Side-chain edits to an antibody Fv modelled against RecR

The target is the Toprim domain of the recombination protein RecR from Levilactobacillus brevis.

Target sequence: THVLVVEQPKDIMVMEKMKEYHGLYHVLHGVMSPIEGKGPEDLNIASLINRLQQNPNIKEVIIATNATPEGEATAMYLSRLIKPAGIKVTRLAHGLS

Starting Fv: VH: EVQLLESGGGLVQPGGSLRLSCAASGFTFDILGMSWVRQAPGKGLEWVSAIILRNGNTYYADSVKGRFTISRDNSKNTLYLQMNSLRAEDTAVYYCAKRELTRDYWGQGTLVTVSS VL: DIQMTQSPSSLSASVGDRVTITCRASQSILFGLNWYQQKPGKAPKLLIYAASRLQSGVPSRFSGSGSGTDFTLTISSLQPEDFATYYCQQNLEYPILTFGQGTKVEIK

Computed backbone of the complex, before any changes:
Amino acid sequence: THVLVVEQPKDIMVMEKMKEYHGLYHVLHGVMSPIEGKGPEDLNIASLINRLQQNPNIKEVIIATNATPEGEATAMYLSRLIKPAGIKVTRLAHGLS
Amino acid sequence: EVQLLESGGGLVQPGGSLRLSCAASGFTFDILGMSWVRQAPGKGLEWVSAIILRNGNTYYADSVKGRFTISRDNSKNTLYLQMNSLRAEDTAVYYCAKRELTRDYWGQGTLVTVSS
Amino acid sequence: DIQMTQSPSSLSASVGDRVTITCRASQSILFGLNWYQQKPGKAPKLLIYAASRLQSGVPSRFSGSGSGTDFTLTISSLQPEDFATYYCQQNLEYPILTFGQGTKVEIK
């Protein structure tokens, strides 16, 4: 009933080694970055939205982007996009790195 | 391709009622949502209302709250705006809009004129 | 509520001019700013999303910049088809949307 959103595939391995999380994963393959010219379409955000629409069992999205300006901006963007649909959005306090 | 077509506009007296429709094709209703946006003659764009399609939550601008109701009919793939207690300042072209992640879609608009 | 203020409300320019339109939010909206172009009798057309990202099919002479509270739309070399009204729009409080009052760009 949970989806953990990470920046990169390697972040899944970090979470699996901790053996604290037992839900689904979604990999964005980056973060939004105006300086690098990366917007929402450059990330796997559309697929996240489709996944949430097709899976009403998912009640919570946990955002684990890194605690950088770009990671926080991406987290806020996702939260504002997803919360109105009645899905709980949680931000990990420290990210994964 | 998403296509949006508004209908139901016309001339109505103050205090009257009117229901606008927005026929949608080319998408399934999703978690994002649809909106009504209006534009009075010679004026700017004003957001009116929105509905989140996954849970049915509705949102209204203060200027229309209590008088307008946004709703949907999934079987007809149609968005509605019920407008009650209409006022002269509600005179505008009404657009329905669908926002996707990086793209949006607008209908051509339907004119509502409120005058005696 | 977040308020959006555009400047100027209108301007006159010649083909080939560089045009700059600004938009200020009453509080930070991060990158949650879109720019629209609207021609008379037509629905608005999205030009820029996420403050700086060009919508598909939009000419590269259009650019957006800024974050937080101060944003700019620039047309590097104005073309005849660019005479229109431009609106900024915040979506930080999605699905609540707020538009600026518009900037009319007229032929000199």

The site is a mainly helical surface. It includes the target's nonpolar I45, I49, L52 and L81, the charged E41 and R80, and a helix end at P84 and A85. Residues are numbered sequentially along each chain, not by an antibody scheme, and binder residues are marked VH or VL. All structures and binding effects here are computed, with no experimental measurement behind them. Each step is compared with the working design, the best so far, and its edits are carried forward only where stated.

Step 1. VH L32G + VH I52T changes a leucine resting on target L81 and an isoleucine covering target P84 and A85. The predicted binding call is a loss. The variant has no reliable pose, so its contacts are unknown. Glycine removes a side chain and threonine is smaller and more polar, so weaker nonpolar packing is a plausible cause.

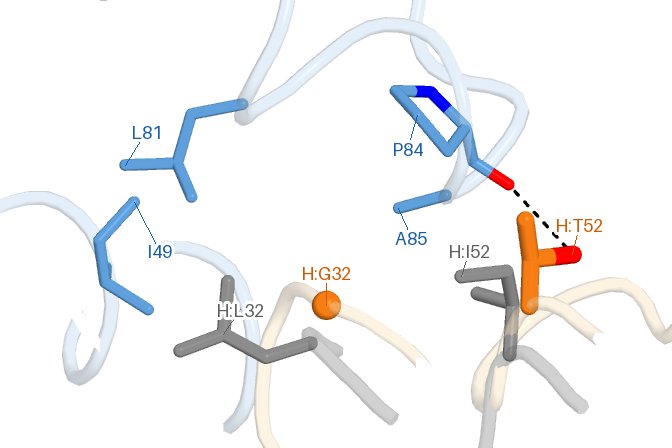
VH I52T and VH L32G near target I49, L81, P84 and A85, with old side chains gray, new ones orange and target residues blue. Throughout, dashed lines are the polar contacts of just the one model drawn; the description keeps to bonds found in a majority of the models.

Step 2. VH L32T + VL Y49L replaces the leucine on target L81 and a framework tyrosine that lies against target E41 and hydrogen-bonds to it. Checked in silico, the pair looks like a downgrade, and its placement is uncertain. Leucine cannot donate the tyrosine's hydrogen bond, and threonine may be too short to reach target L81.

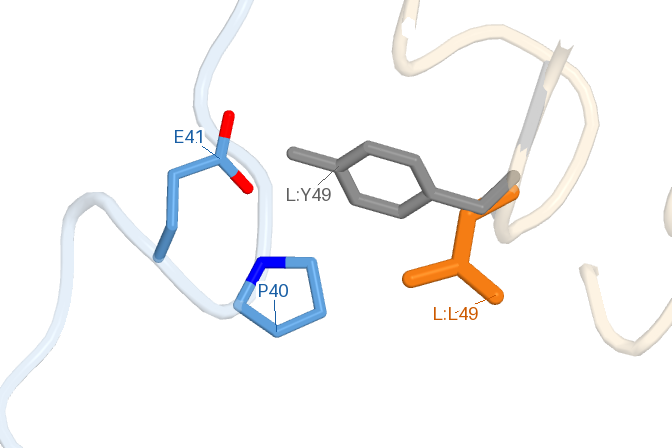
VL Y49L beside target P40 and E41, with the variant laid onto the earlier design's pose.

Step 3. VH L32Y + VL Y49L alters the same contacts with target L81 and E41, this time with an aromatic ring in VH. The computed verdict is unfavorable, again without a dependable pose. Neither a smaller nor a larger residue at VH 32 succeeds alongside VL Y49L, although that shared edit could explain both results.

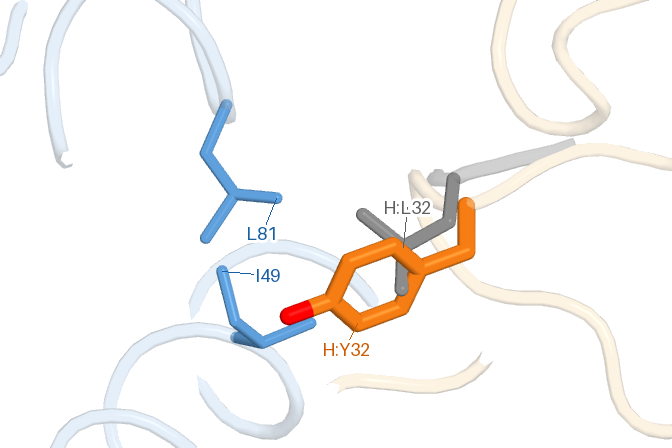
VH L32Y near target I49 and L81.

Step 4. VH D30N + VH I52L changes an aspartate touching target Q53 and the isoleucine over target P84 and A85. Predicted affinity is flagged as down, and no trustworthy arrangement emerges. Both edits are conservative, so the lost charge or the shifted side-chain branch may matter more than resemblance suggests.

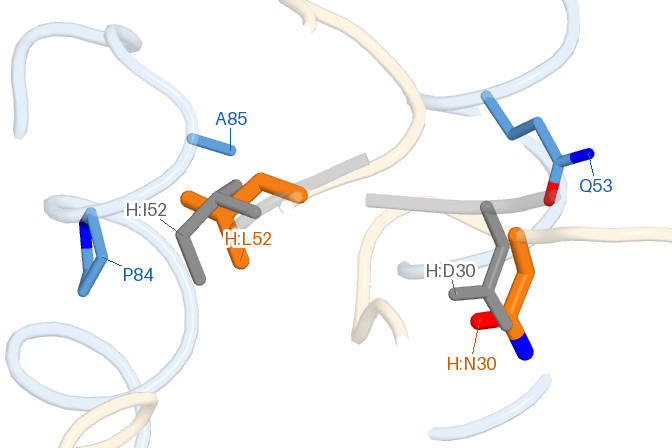
VH I52L and VH D30N with target Q53, P84 and A85.

Step 5. VH N55F + VL Y94S replaces an asparagine that hydrogen-bonds to the backbone of target P84 and A85, and a tyrosine grazing target R80 and P84. Introduced together, the edits compromise modelled affinity and leave the pose unresolved. Exposed backbone at a helix end suits a polar partner, which phenylalanine cannot be, though the missing tyrosine ring may also contribute.

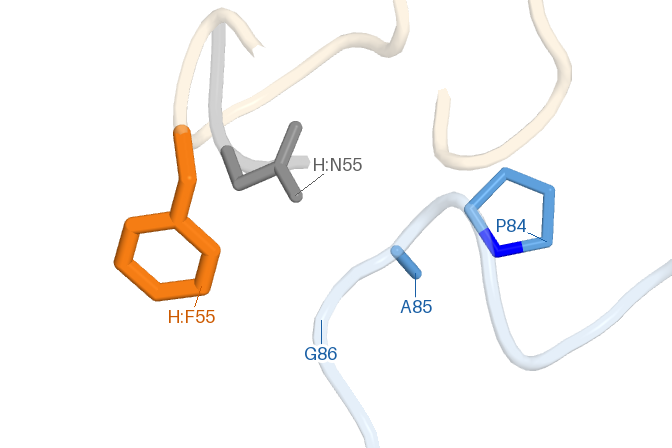
VH N55F beside target P84, A85 and G86.

Step 6. VL F31Y + VL L92D changes a phenylalanine against target P34 and A73, and a leucine that leans on target R80 and hydrogen-bonds to it through its own backbone. The predicted call is a gain. VL Y31 lies against target M32 and P34, while VL D92 forms a salt bridge with target R80. Charge pairing is an attractive explanation, but the tyrosine's share cannot be separated. Both edits enter the working design.

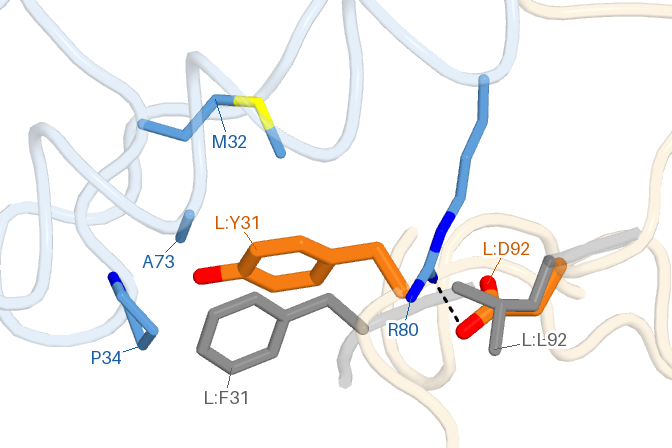
VL F31Y and VL L92D with target M32, P34, A73 and R80.

Step 7. VH R99I + VL Y31A replaces an arginine that only brushes target Y77 and L81, and the tyrosine on target M32 and P34. In silico, this looks like a downgrade, with no convincing pose. Alanine probably gives up the ring's packing, and the arginine could have a structural role that its target contacts do not reveal.

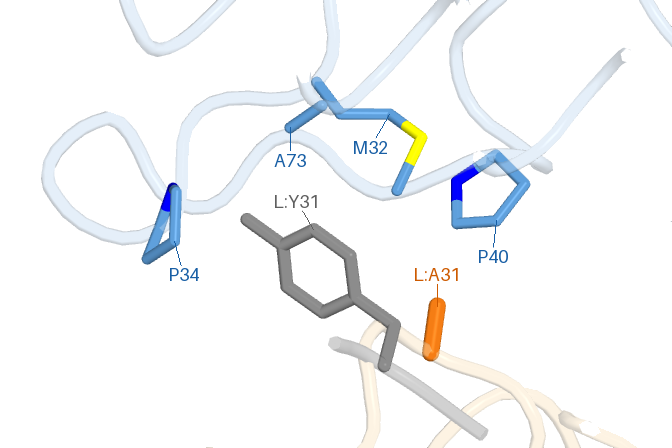
VL Y31A near target M32, P34, P40 and A73.

Step 8. VH I31Y + VH N57Y changes an isoleucine nestled among target I49, L52 and Q53, and an asparagine in marginal contact with target P84. The modelled verdict is strongly unfavorable, and the Fv cannot be placed with confidence. The site around VH 31 may fit isoleucine too closely to accept a ring, though either tyrosine could cause crowding.

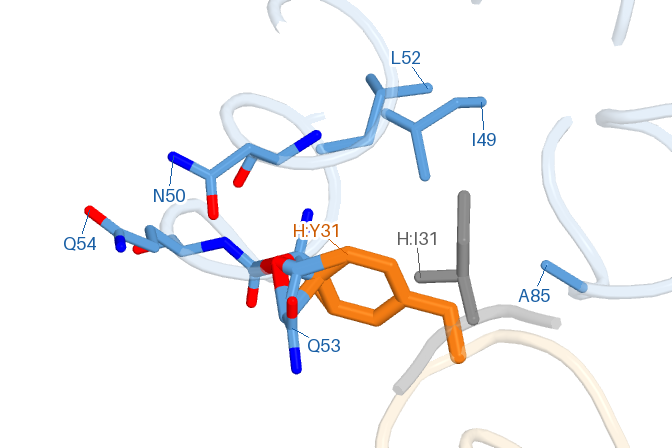
VH I31Y among target I49, N50, L52, Q53, Q54 and A85.

Step 9. VH R54D + VH N55A changes neighboring hydrogen-bond donors. The arginine bonds to the backbone of target L52 and P56 and rests on target I87, while the asparagine bonds to the backbone of target P84 and A85. Predicted affinity is flagged as sharply down, with no settled pose. Neither new side chain can donate to a backbone carbonyl, which plausibly loosens this edge of the interface.

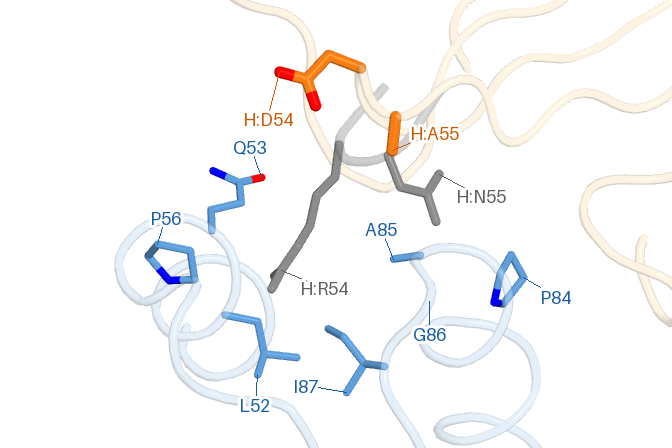
VH R54D and VH N55A, laid onto the earlier design's pose, near target L52, Q53, P56 and P84 through I87.

Step 10. VH I31V + VH I52L changes the isoleucines on target I49, L52 and Q53 and on target P84 and A85. In the binder, the pair severely compromises computed affinity, and the binding geometry is uncertain. Both positions remain nonpolar, which suggests that exact length and branching matter at one or both.

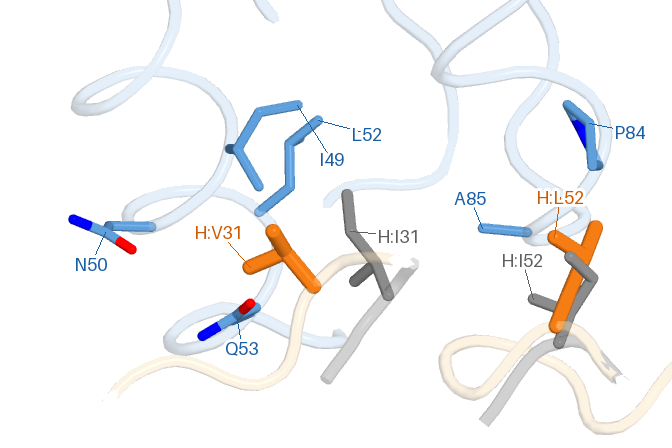
VH I31V and VH I52L, laid onto the earlier design's pose, with target I49, N50, L52, Q53, P84 and A85.

Step 11. VL Y31E + VL D92E replaces the ring on target M32 and P34 and lengthens the acid paired with target R80. The predicted call is a loss, with no credible pose to inspect. Glutamate is probably a poor substitute for an aromatic face, and the longer acid at VL 92 may misalign the salt bridge despite keeping its charge.

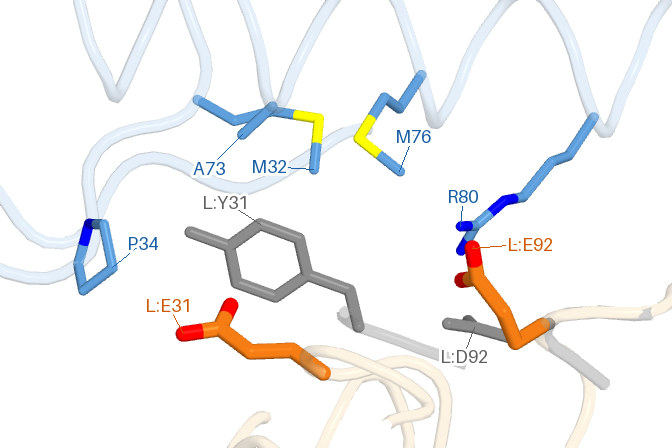
VL Y31E and VL D92E, laid onto the earlier design's pose, near target M32, P34, A73, M76 and R80.

Step 12. VH L32E + VH R54N changes the leucine on target L81 and the arginine reaching the backbone of target L52 and P56. Checked in silico, it looks like a major downgrade, and the pose is unreliable. Placing a charge against leucine is likely to be costly, and asparagine lacks arginine's reach.

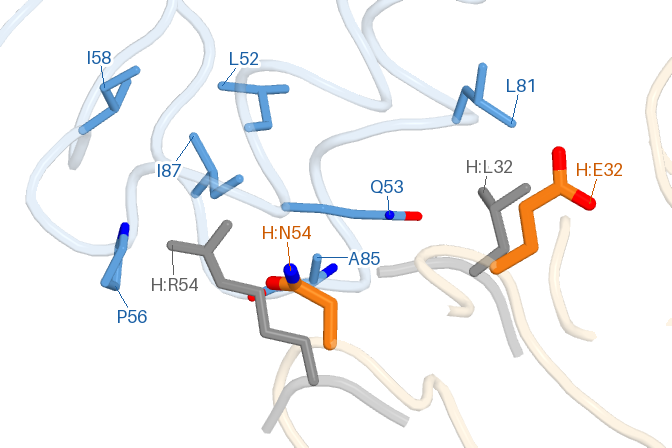
VH R54N and VH L32E, laid onto the earlier design's pose, with target L52, Q53, P56, I58, L81, A85 and I87.

Step 13. VH L101N + VL Y31S replaces a CDR-H3 leucine seated against target I45, A46 and L81, and the tyrosine on target M32 and P34. The computed verdict is strongly unfavorable, with no well-defined complex. Asparagine is near leucine in size but would shed water for little return on this nonpolar patch, while serine probably forfeits the ring's packing.

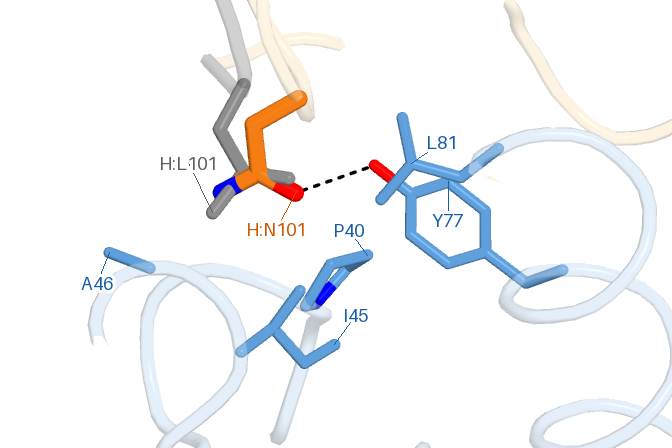
VH L101N near target P40, I45, A46, Y77 and L81.

Step 14. VH I31V + VL Y31L shortens the isoleucine on target I49, L52 and Q53 and makes the residue on target M32 and P34 aliphatic. Modelled affinity is flagged as far lower, and placement is doubtful. Both variants carrying VH I31V fare very poorly, consistent with a need for the full isoleucine, although neither tests it alone.

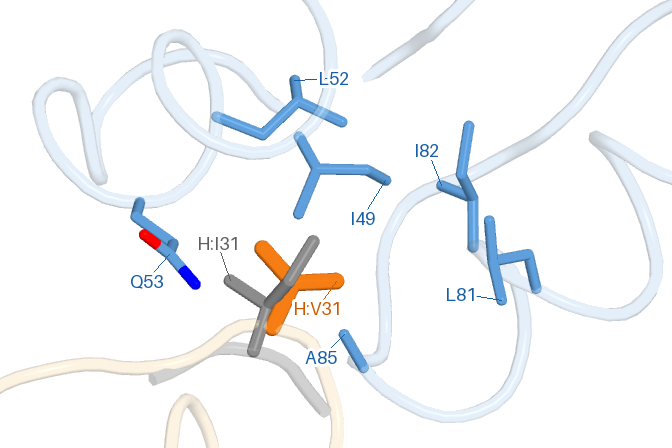
VH I31V among target I49, L52, Q53, L81, I82 and A85.

Step 15. VH I52V + VL D92E trims the isoleucine over target P84 and A85 and extends the acid facing target R80. Once introduced, the edits greatly compromise predicted affinity, and no firm pose results. Threonine, leucine and valine at VH 52 have all appeared in losing pairs, suggesting a shape-specific fit, but VL D92E also featured in an earlier loss.

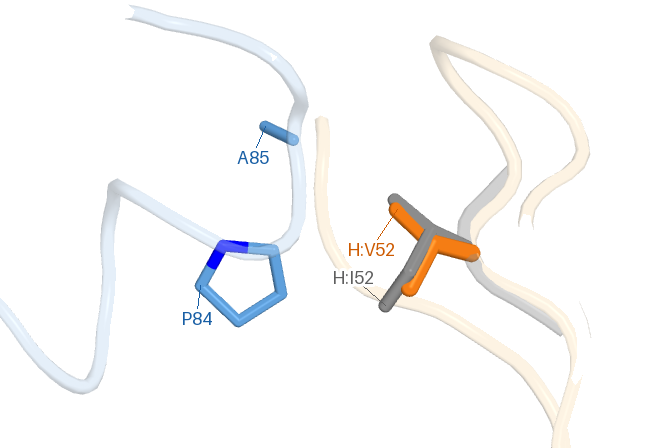
VH I52V beside target P84 and A85.

Step 16. VH L53G + VL P95N changes a leucine with no persistent target contact and a proline resting on target P84. The predicted call is a large gain. VH G53 just grazes target A85, and VL N95 keeps the contact with target P84. Elsewhere, VH Y59 gains a hydrogen bond to the backbone of target P84, and VL Y31 reaches target P40. VH R54 now rests on target P56, giving up its backbone bond there and its contact with target I87, while VH D30 leaves target Q53. The edited residues' own contacts explain little, but added loop freedom may let their neighbors settle better. Both edits are carried forward.

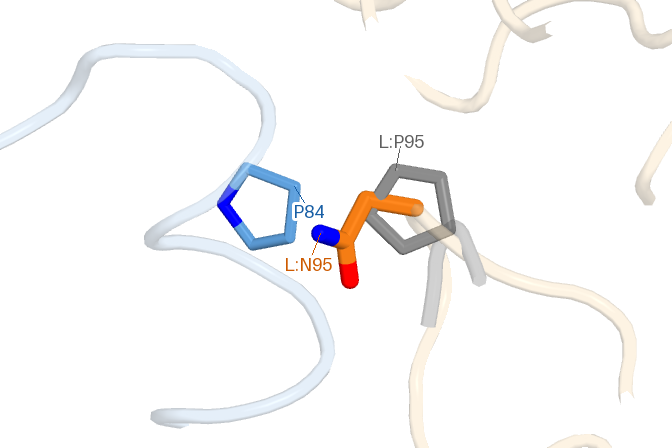
VL P95N beside target P84.

Step 17. VL R53K + VL I96P changes an arginine that forms salt bridges with target E41 and D42 and hydrogen-bonds to the backbone of target G37, and an isoleucine with no stable target contact. In silico, the pair looks like an upgrade. VL K53 retains only the bridge to target E41, and VL P96 makes no lasting contact. VL Y94 gains a hydrogen bond to the backbone of target L81, while VL Y31 leaves target M32. Proline may hold CDR-L3 in a useful shape, though neither edit is isolated. Both join the working design.

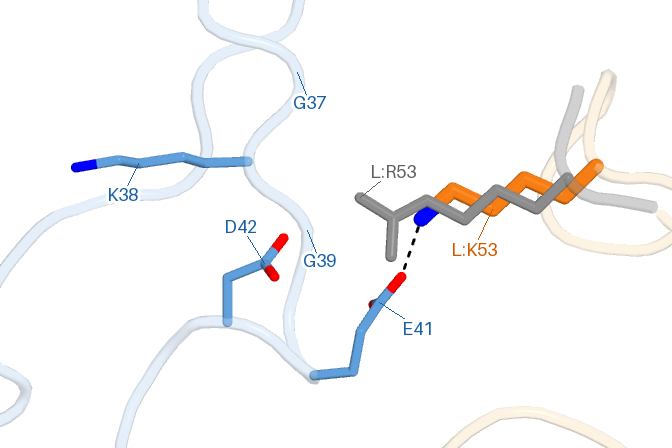
VL R53K near target G37, K38, G39, E41 and D42.

Step 18. VH R54K + VH Y59N changes an arginine that now bonds to the backbone of target Q53 and rests on target P56, and the tyrosine bonded to the backbone of target P84. The computed verdict is strongly unfavorable. VH K54 keeps the backbone bond but lies against target Q53 instead of P56, and VH N59 has no sustained contact. VL Y94 loses its hold on target L81, while VH L101 picks up target Y77. The likely cost is weaker anchoring around target L81 and P84, perhaps together with the loss of arginine's broad, flat tip.

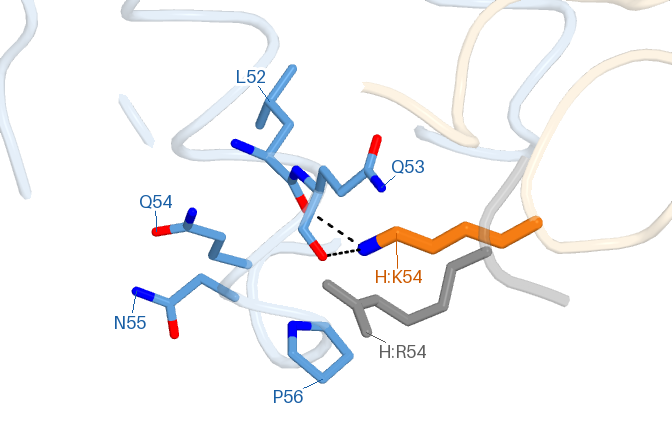
VH R54K near target L52, Q53, Q54, N55 and P56.

The best design overall comes from step 17 and carries VH L53G + VL F31Y + VL R53K + VL L92D + VL P95N + VL I96P. It is predicted to bind far better than the start, with a confidently modelled interface.

Final Fv: VH: EVQLLESGGGLVQPGGSLRLSCAASGFTFDILGMSWVRQAPGKGLEWVSAIIGRNGNTYYADSVKGRFTISRDNSKNTLYLQMNSLRAEDTAVYYCAKRELTRDYWGQGTLVTVSS VL: DIQMTQSPSSLSASVGDRVTITCRASQSILYGLNWYQQKPGKAPKLLIYAASKLQSGVPSRFSGSGSGTDFTLTISSLQPEDFATYYCQQNDEYNPLTFGQGTKVEIK

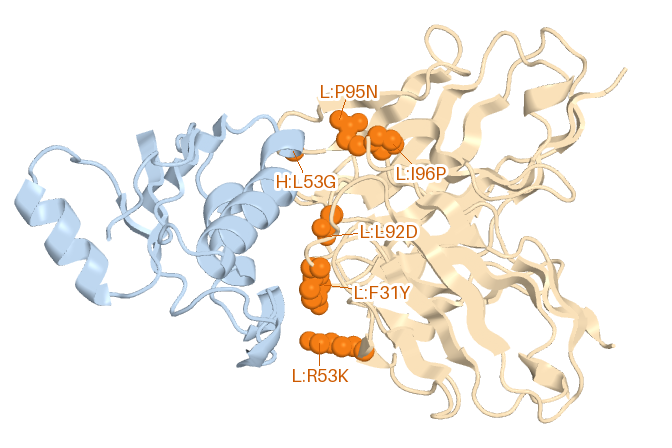
The whole final complex, with the target pale blue, the binder pale orange and side chains that differ from the start as orange spheres.

For this target, the predictions favor a closely fitted aliphatic core. VH I31 covers target I49, L52, Q53 and A85, and VH L32 meets target I49 and L81. VH I52 lies over target P84 and A85, and VH L101 sits against target P40, I45, A46 and L81. VL L30 extends the packing to target A73, M76 and Y77.

Around that core, the models favor complementary charges and long hydrogen-bond donors. Target R80 pairs with the acids VL D92 and VL E93. Target E41 pairs with VL K53 and accepts a hydrogen bond from VL Y31, whose ring lies along target G39, P40 and Y77. VH R54, VH Y59 and VL Y94 reach the target backbone at Q53, P84 and L81, respectively. Supporting loop positions appear to offer room for change, as with glycine at VH 53, asparagine at VL 95 and proline at VL 96.

The predictions disfavor resizing the core side chains or making them polar, removing the ring at VL 31, lengthening the acid at VL 92, and shortening or removing the donors that reach the target backbone. Because every step pairs its edits, these preferences are inferred from combinations rather than established for single residues.